Designing a minibinder against Protein BUD31 homolog

The target is Protein BUD31 homolog, with the sequence: MPKVKRSRKPPPDGWELVEPTLDELDQKMREAETEPHEGKRKVESLWPIFRLHHQRSRYIFDLFYKRKAISRELYKYCIRGGYADKNLIAKWKKQGYENLCCLRCIQTRDTNFGTNCICRVPKGKLEVGRIIECTHCGCRGCSG

The starting minibinder is: PSFYEELHSPEYARYFSLEQFKPQVRVIRHIYKEEKGIEGPVDLEAFARFVRRFMREVLEEGQ

Modelled complex:
Amino acid sequence: MPKVKRSRKPPPDGWELVEPTLDELDQKMREAETEPHEGKRKVESLWPIFRLHHQRSRYIFDLFYKRKAISRELYKYCIRGGYADKNLIAKWKKQGYENLCCLRCIQTRDTNFGTNCICRVPKGKLEVGRIIECTHCGCRGCSG
Amino acid sequence: PSFYEELHSPEYARYFSLEQFKPQVRVIRHIYKEEKGIEGPVDLEAFARFVRRFMREVLEEGQ
């Protein structure tokens, strides 16, 4: 008898088209986990993790919602497999959140001064010449 | 309380997402091992204390 388990089932049609990109992003995540940290602030050491999570989720979001290039079945498979963050994608569908960098930046409850993310402040409301930096991913602003 | 349960506490939840938890911990573990010159397994209690200091400093830097 073959050693294949009966409960095992193949991924949906189209998986072979997205898997190489998802594998590449997963590999970049592992490389970022051991990236040299000399000369970096502690907050900077975590930025690649948030950036890659965003990139992976955005790849699937664009394929399904923008390009209509993958089936709903394959989309759900990617979500269930942890390749894309459904809650982040849900925010990208809302006006004003189309470029949200991560969910932690839109906390509905403030706790301390250091928990607010400046990257959500619209550029027109910032002091002239103010350089902003997201605590989580280092972006210069993600408000829309 | 276990190391894992402590990091999922409300105090640390602001900085960890459930989807990103393991990669973040692995980054901090790599930094810890580099700073201490550790080549093998880490002592979990010592590492947990390092993670708490690390994340407190991240909070302070991100203000």

All structures here are predicted, and every binding outcome is computed from them rather than measured.

The first variant makes two mutations in the binder's third helix, Q20->L and P23->N, and predicted binding is much stronger. L20 keeps the glutamine's contacts with target F50 and H53 and adds I49, as suits a nonpolar side chain on a largely hydrophobic patch. N23 lies against target M29 and I49 as the proline did, but its amide also forms hydrogen bonds to E33 and R56. Either mutation could account for the gain, and both are carried forward in the best design so far.

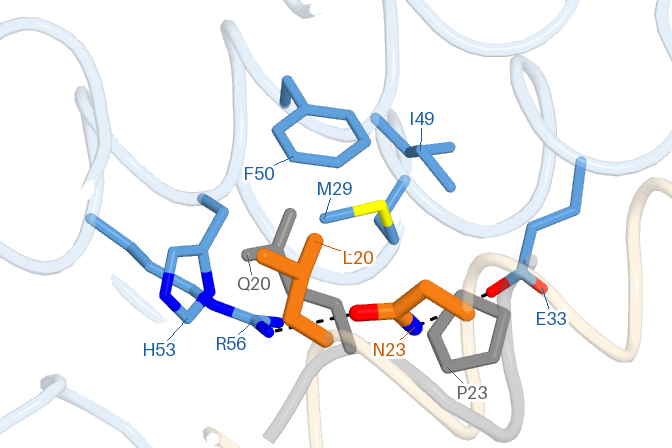
Q20->L and P23->N near target M29, E33, I49, F50, H53 and R56, with old side chains in gray, new ones in orange and target residues in blue. These views use one predicted model apiece and draw its polar contacts as dashes; the text counts only contacts that most of the models share.

With E61->R in the fourth helix, computed binding goes down sharply. The glutamate rested on target K42 and V43 and hydrogen-bonded to their backbone. Arginine loses these contacts and brings a positive charge close to target R41, a likely source of repulsion. The binder shifts on the target, and E61 is retained.

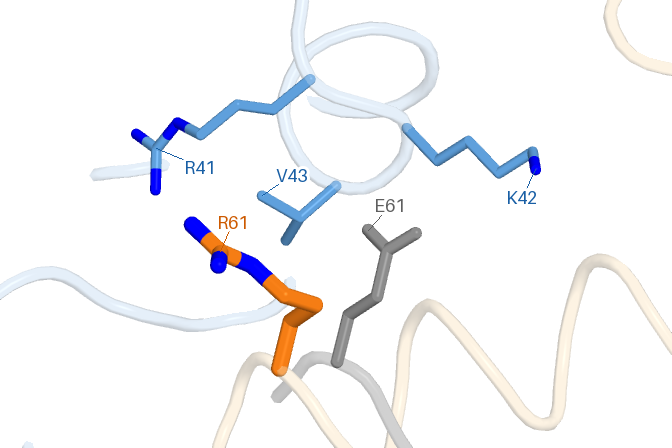
E61->R beside target R41, K42 and V43.

F54->L, also in the fourth helix, is expected to hurt binding greatly. Phenylalanine reaches both K42 and L46 of the target, whereas leucine touches only K42, and the binder moves. Both side chains are hydrophobic, so the size and shape of the ring probably matter. F54 stays.

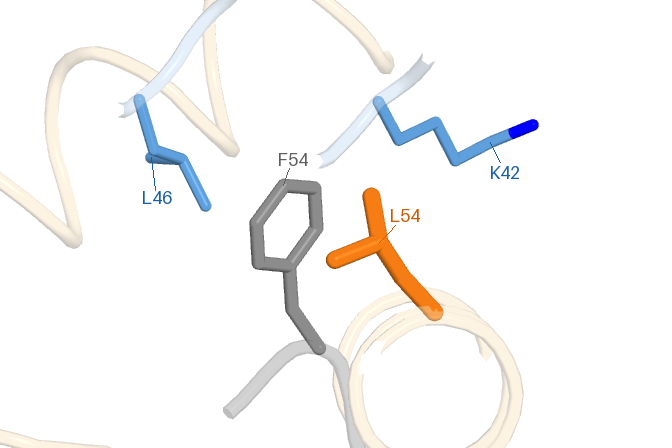
F54->L beside target K42 and L46.

The loop mutation S17->N makes predicted binding weaker. Serine only grazed target H53 and D85, while asparagine settles against F50 and R104. However, the binder repositions, and its Y12 and Y15 lose contacts with target Q107, L103 and I106. The local gain appears to cost more elsewhere, and the variant is set aside.

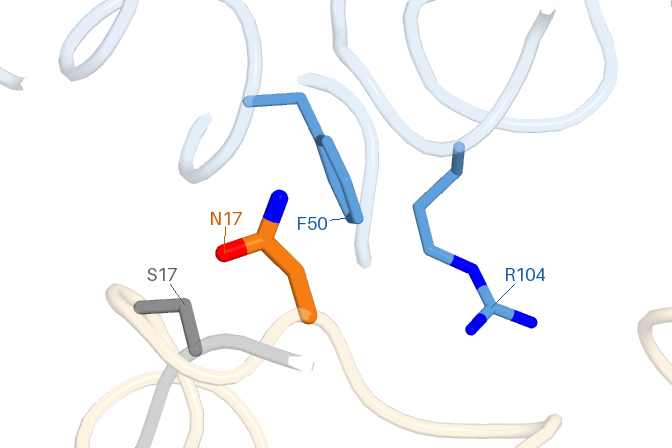
S17->N near target F50 and R104, with the old binder overlaid on the new pose.

H30->Y, in the third helix, leaves computed binding about the same. Tyrosine keeps the contact with target T34 but drops the histidine's hydrogen bond to that residue's backbone, while binder Q63 gains one to target N112. The original bond seems dispensable or compensated, and H30 is kept.

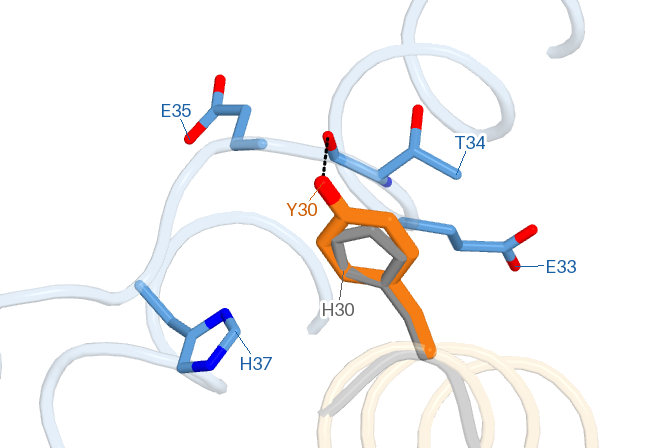
H30->Y among target E33, T34, E35 and H37.

Together, L20->A and E34->L in the third helix are predicted to diminish binding severely. Alanine is too short to cover target I49, F50 and H53 as L20 did. L34 cannot make the glutamate's hydrogen bond to target H37 and hardly reaches it. The binder shifts, and this variant alone cannot show which loss matters more. Neither mutation is adopted.

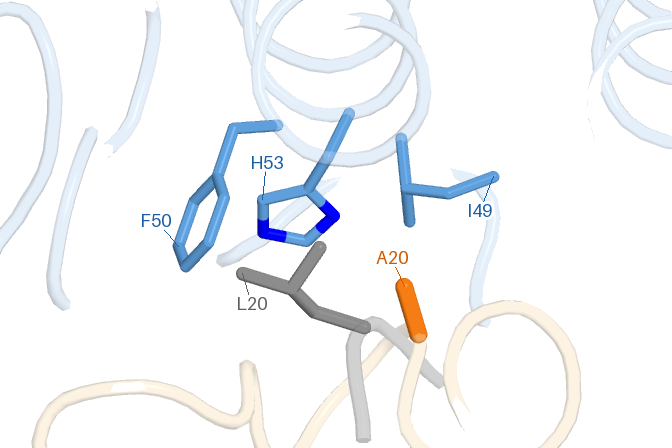
L20->A facing target I49, F50 and H53.

When E34->L is paired instead with R26->K in the same helix, predicted binding is essentially unchanged. K26 still lies against target E33, but loses the arginine's salt bridge and sits near the positive target R30. L34 has no lasting partner. The pair is not kept, but its tolerance suggests that L20->A caused most of the preceding loss.

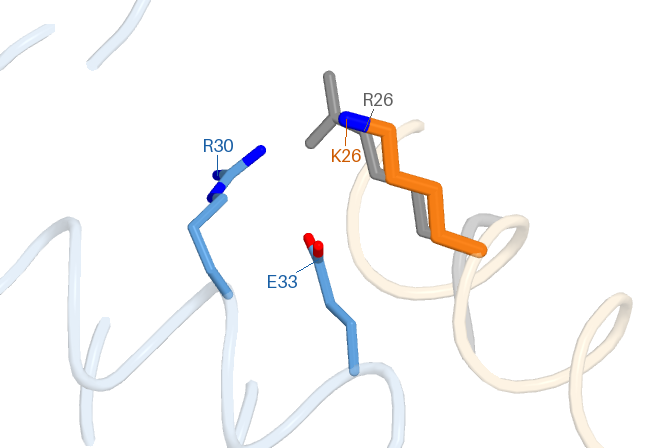
R26->K beside target R30 and E33.

Combining A13->P in the second helix with F54->L makes predicted binding much weaker. Proline touches target R104, but the alanine's backbone hydrogen bond to target N87 is gone, and L54 again misses target L46. Because F54->L was very costly alone, the proline's own effect is unclear. The variant is discarded.

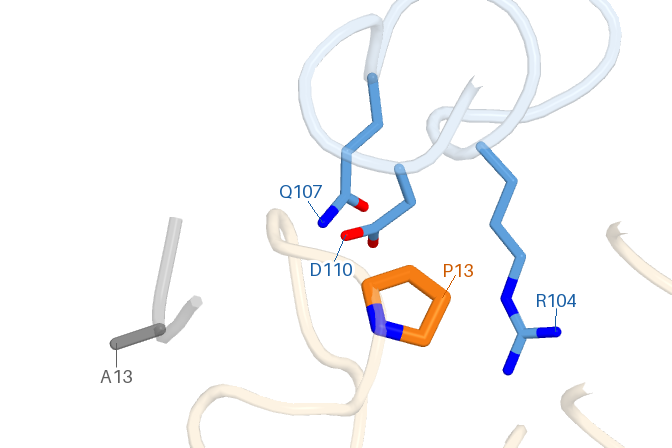
A13->P near target R104, Q107 and D110, with the old binder overlaid on the new pose.

E19->V, early in the third helix, is expected to hurt binding. The glutamate rested on target G82, while valine only brushes H53 and D85. The binder shifts, and its Y12 and Y15 lose the same contacts as with S17->N, so the cost may lie partly in that rearrangement. E19 remains.

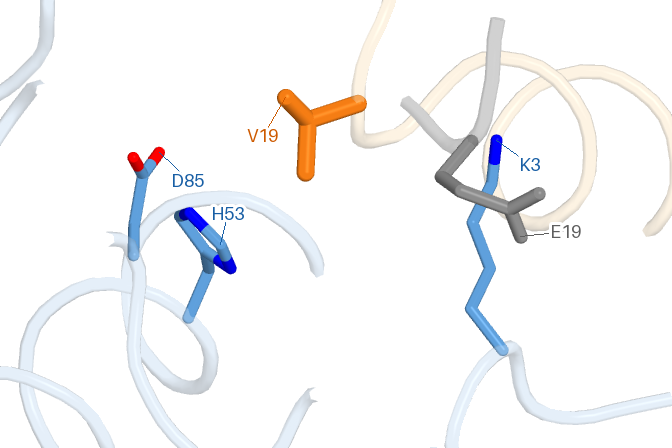
E19->V near target K3, H53 and D85, with the old binder overlaid on the new pose.

With F54->Y in the fourth helix, computed binding goes up. Tyrosine preserves the ring's contacts with target K42 and L46 and adds a hydrogen bond to the K42 backbone, a plausible benefit of its hydroxyl group. More distant contacts also change: binder R14 forms a salt bridge with target D110, binder Y15 trades target L103 and I106 for R104, and binder F16 meets target F50. Y54 joins L20 and N23 in the best design so far.

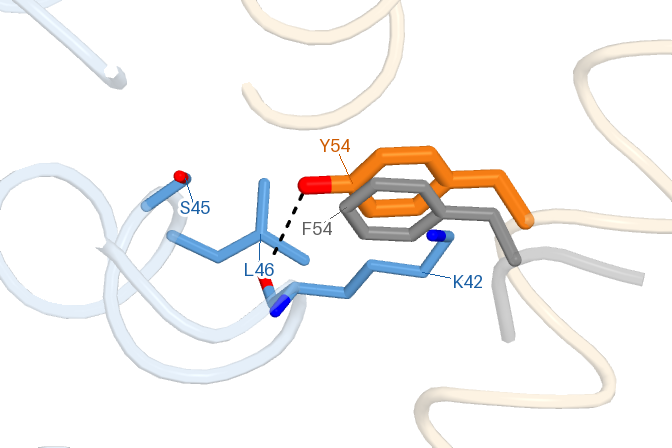
F54->Y beside target K42, S45 and L46.

R14->Q in the second helix and S17->A in the following loop are predicted to diminish binding greatly. Neutral glutamine cannot keep the salt bridge to target D110, although its backbone bonds to target R104. A17 moves against target F50 and R104 as the binder shifts, while binder F16 and Y15 lose their hold on those residues. Either mutation could drive this rearrangement, and both are dropped.

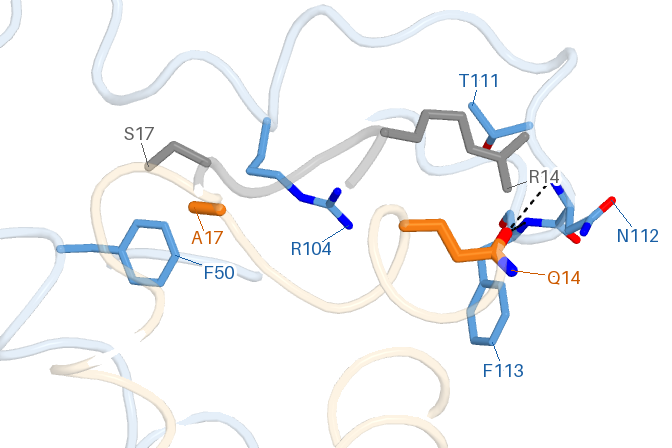
R14->Q and S17->A near target F50, R104, T111, N112 and F113, with the old binder overlaid on the new pose.

For E34->N in the third helix with Q63->D at the binder's C terminus, predicted binding is weaker. The shorter N34 loses contact with target H37, while position 63 only skims the target before and after. The salt bridge from binder R14 to target D110 also disappears. The small local changes do not clearly explain the result, and the pair is rejected.

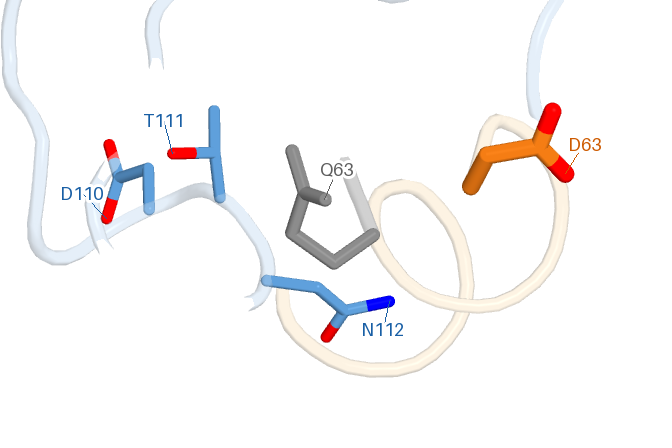
Q63->D near target D110, T111 and N112.

The charge reversal E34->K leaves computed binding roughly level. Lysine maintains the contact with target H37 and forms a salt bridge with target E38, but the bridge between binder R14 and target D110 is lost. The two effects may cancel, and E34 stays.

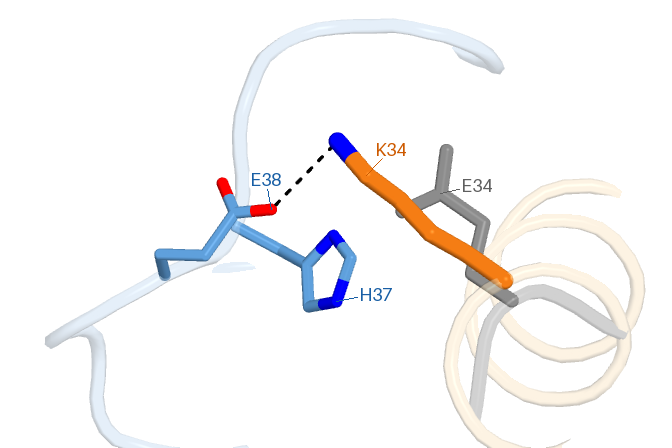
E34->K beside target H37 and E38.

Y54->M is expected to hurt binding substantially. Methionine touches target K42 but loses both the hydrogen bond to its backbone and the contact with target L46. As with leucine, a nonpolar chain seems a poor substitute for the ring, so Y54 is retained.

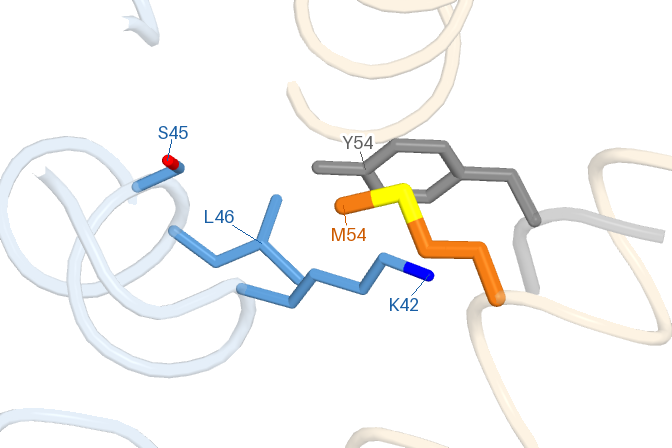
Y54->M beside target K42, S45 and L46.

With I31->V in the third helix and the reversion Y54->F, computed binding goes down. Valine contacts target H37 as isoleucine did. Phenylalanine still spans target K42 and L46 but lacks the hydroxyl for the hydrogen bond. This agrees with the earlier gain from F54->Y alone, although V31 may contribute too. Neither is carried forward.

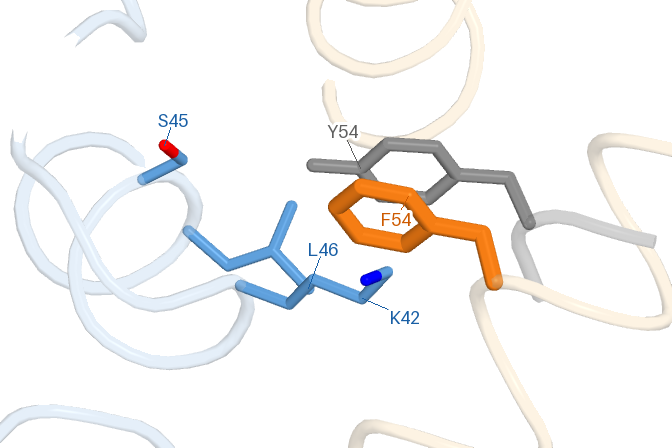
Y54->F beside target K42, S45 and L46.

Y54->Q and E57->G, both in the fourth helix, make predicted binding far weaker. Glutamine scarcely reaches target K42 and leaves target L46, while glycine removes the glutamate's salt bridge and packing with K42. Glycine also tends to destabilize helices. Both mutations loosen contact with the same lysine, so their effects cannot be separated, and the variant is set aside.

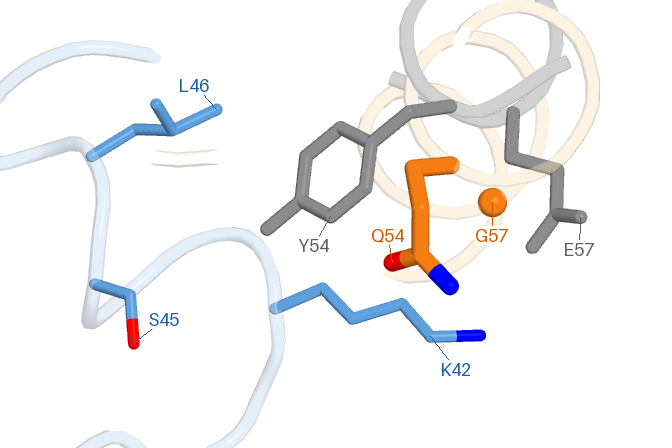
Y54->Q and E57->G near target K42, S45 and L46.

The third-helix pair R26->Y and H30->Y is predicted to diminish binding sharply. R26 and H30 rested on target E33 and T34, but the variant cannot be placed reliably on the target, so its contacts are unknown. H30->Y was tolerated in an earlier design, which points tentatively to Y26 or to the two bulky rings together. The pair is not adopted.

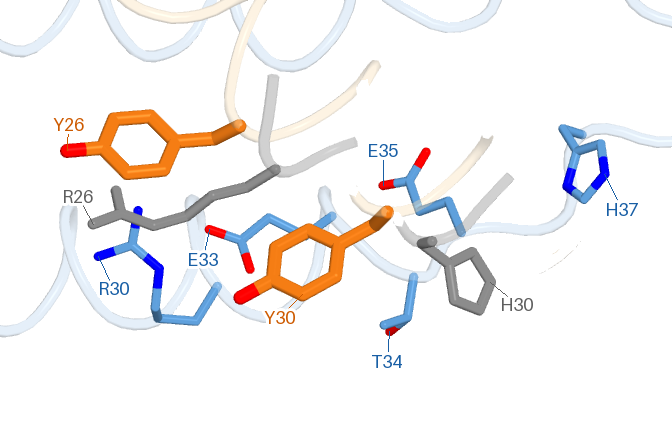
R26->Y and H30->Y near target R30, E33, T34, E35 and H37, with the variant overlaid on the earlier design's pose.

When R14->Y is combined with Y54->A, computed binding goes down steeply. The prediction again yields no trustworthy arrangement of the complex. Tyrosine lacks the charge that paired R14 with target D110, and alanine lacks the ring that covered target K42 and L46, but these explanations rest on chemistry alone. Both mutations are discarded.

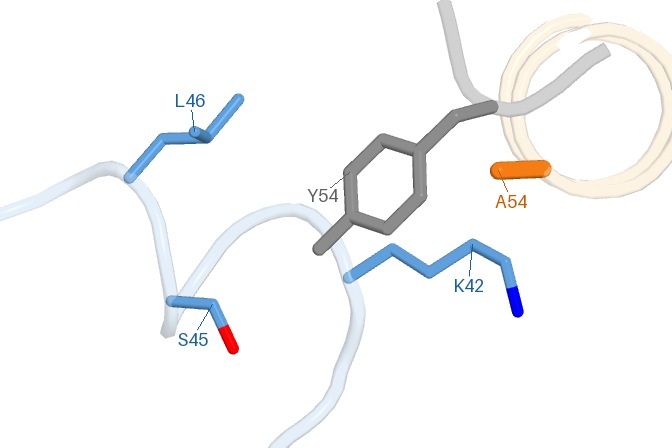
Y54->A near target K42, S45 and L46, with the variant overlaid on the earlier design's pose.

The best design overall carries Q20->L, P23->N and F54->Y. Its interface is modelled with confidence, and its predicted binding is much stronger than that of the starting design.

Its sequence is: PSFYEELHSPEYARYFSLELFKNQVRVIRHIYKEEKGIEGPVDLEAFARFVRRYMREVLEEGQ

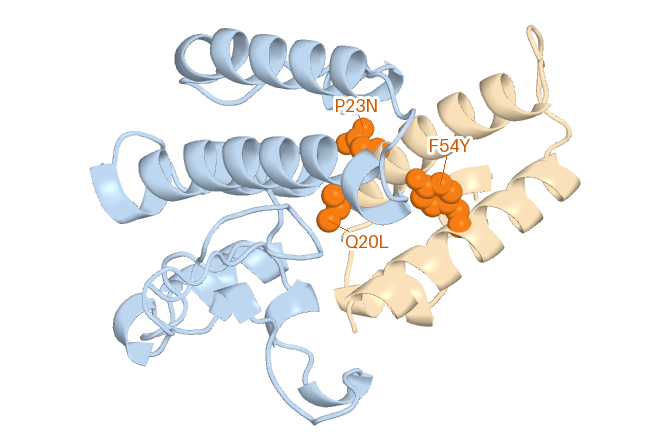
The final complex, with the target in pale blue, the binder in pale orange and the side chains changed by Q20->L, P23->N and F54->Y as orange spheres.

Against this target, the predictions favor a binder whose third and fourth helices cover the surface around target K42, L46, I49, F50 and H53. The clearest preference is at binder position 54, for an aromatic ring spanning target K42 and L46, best of all a tyrosine that also bonds to the backbone. A sizeable nonpolar leucine at binder position 20, against target F50 and H53, is favored together with asparagine at 23, against target M29 and I49, though the asparagine's separate value is unknown.

Around this core, the predictions favor complementary charges: binder E61 near target R41 and, on less direct evidence, binder E57 near target K42 and binder R14 near target D110. Binder positions 30 and 34 are more permissive, accepting tyrosine and lysine respectively as single mutations. The changes to avoid are a nonaromatic residue at 54, a positive charge at 61, and probably a very small residue at 20 or paired tyrosines at 26 and 30. The predictions also favor keeping binder S17 and E19, where the replacements tried shift the binder and cost it contacts elsewhere.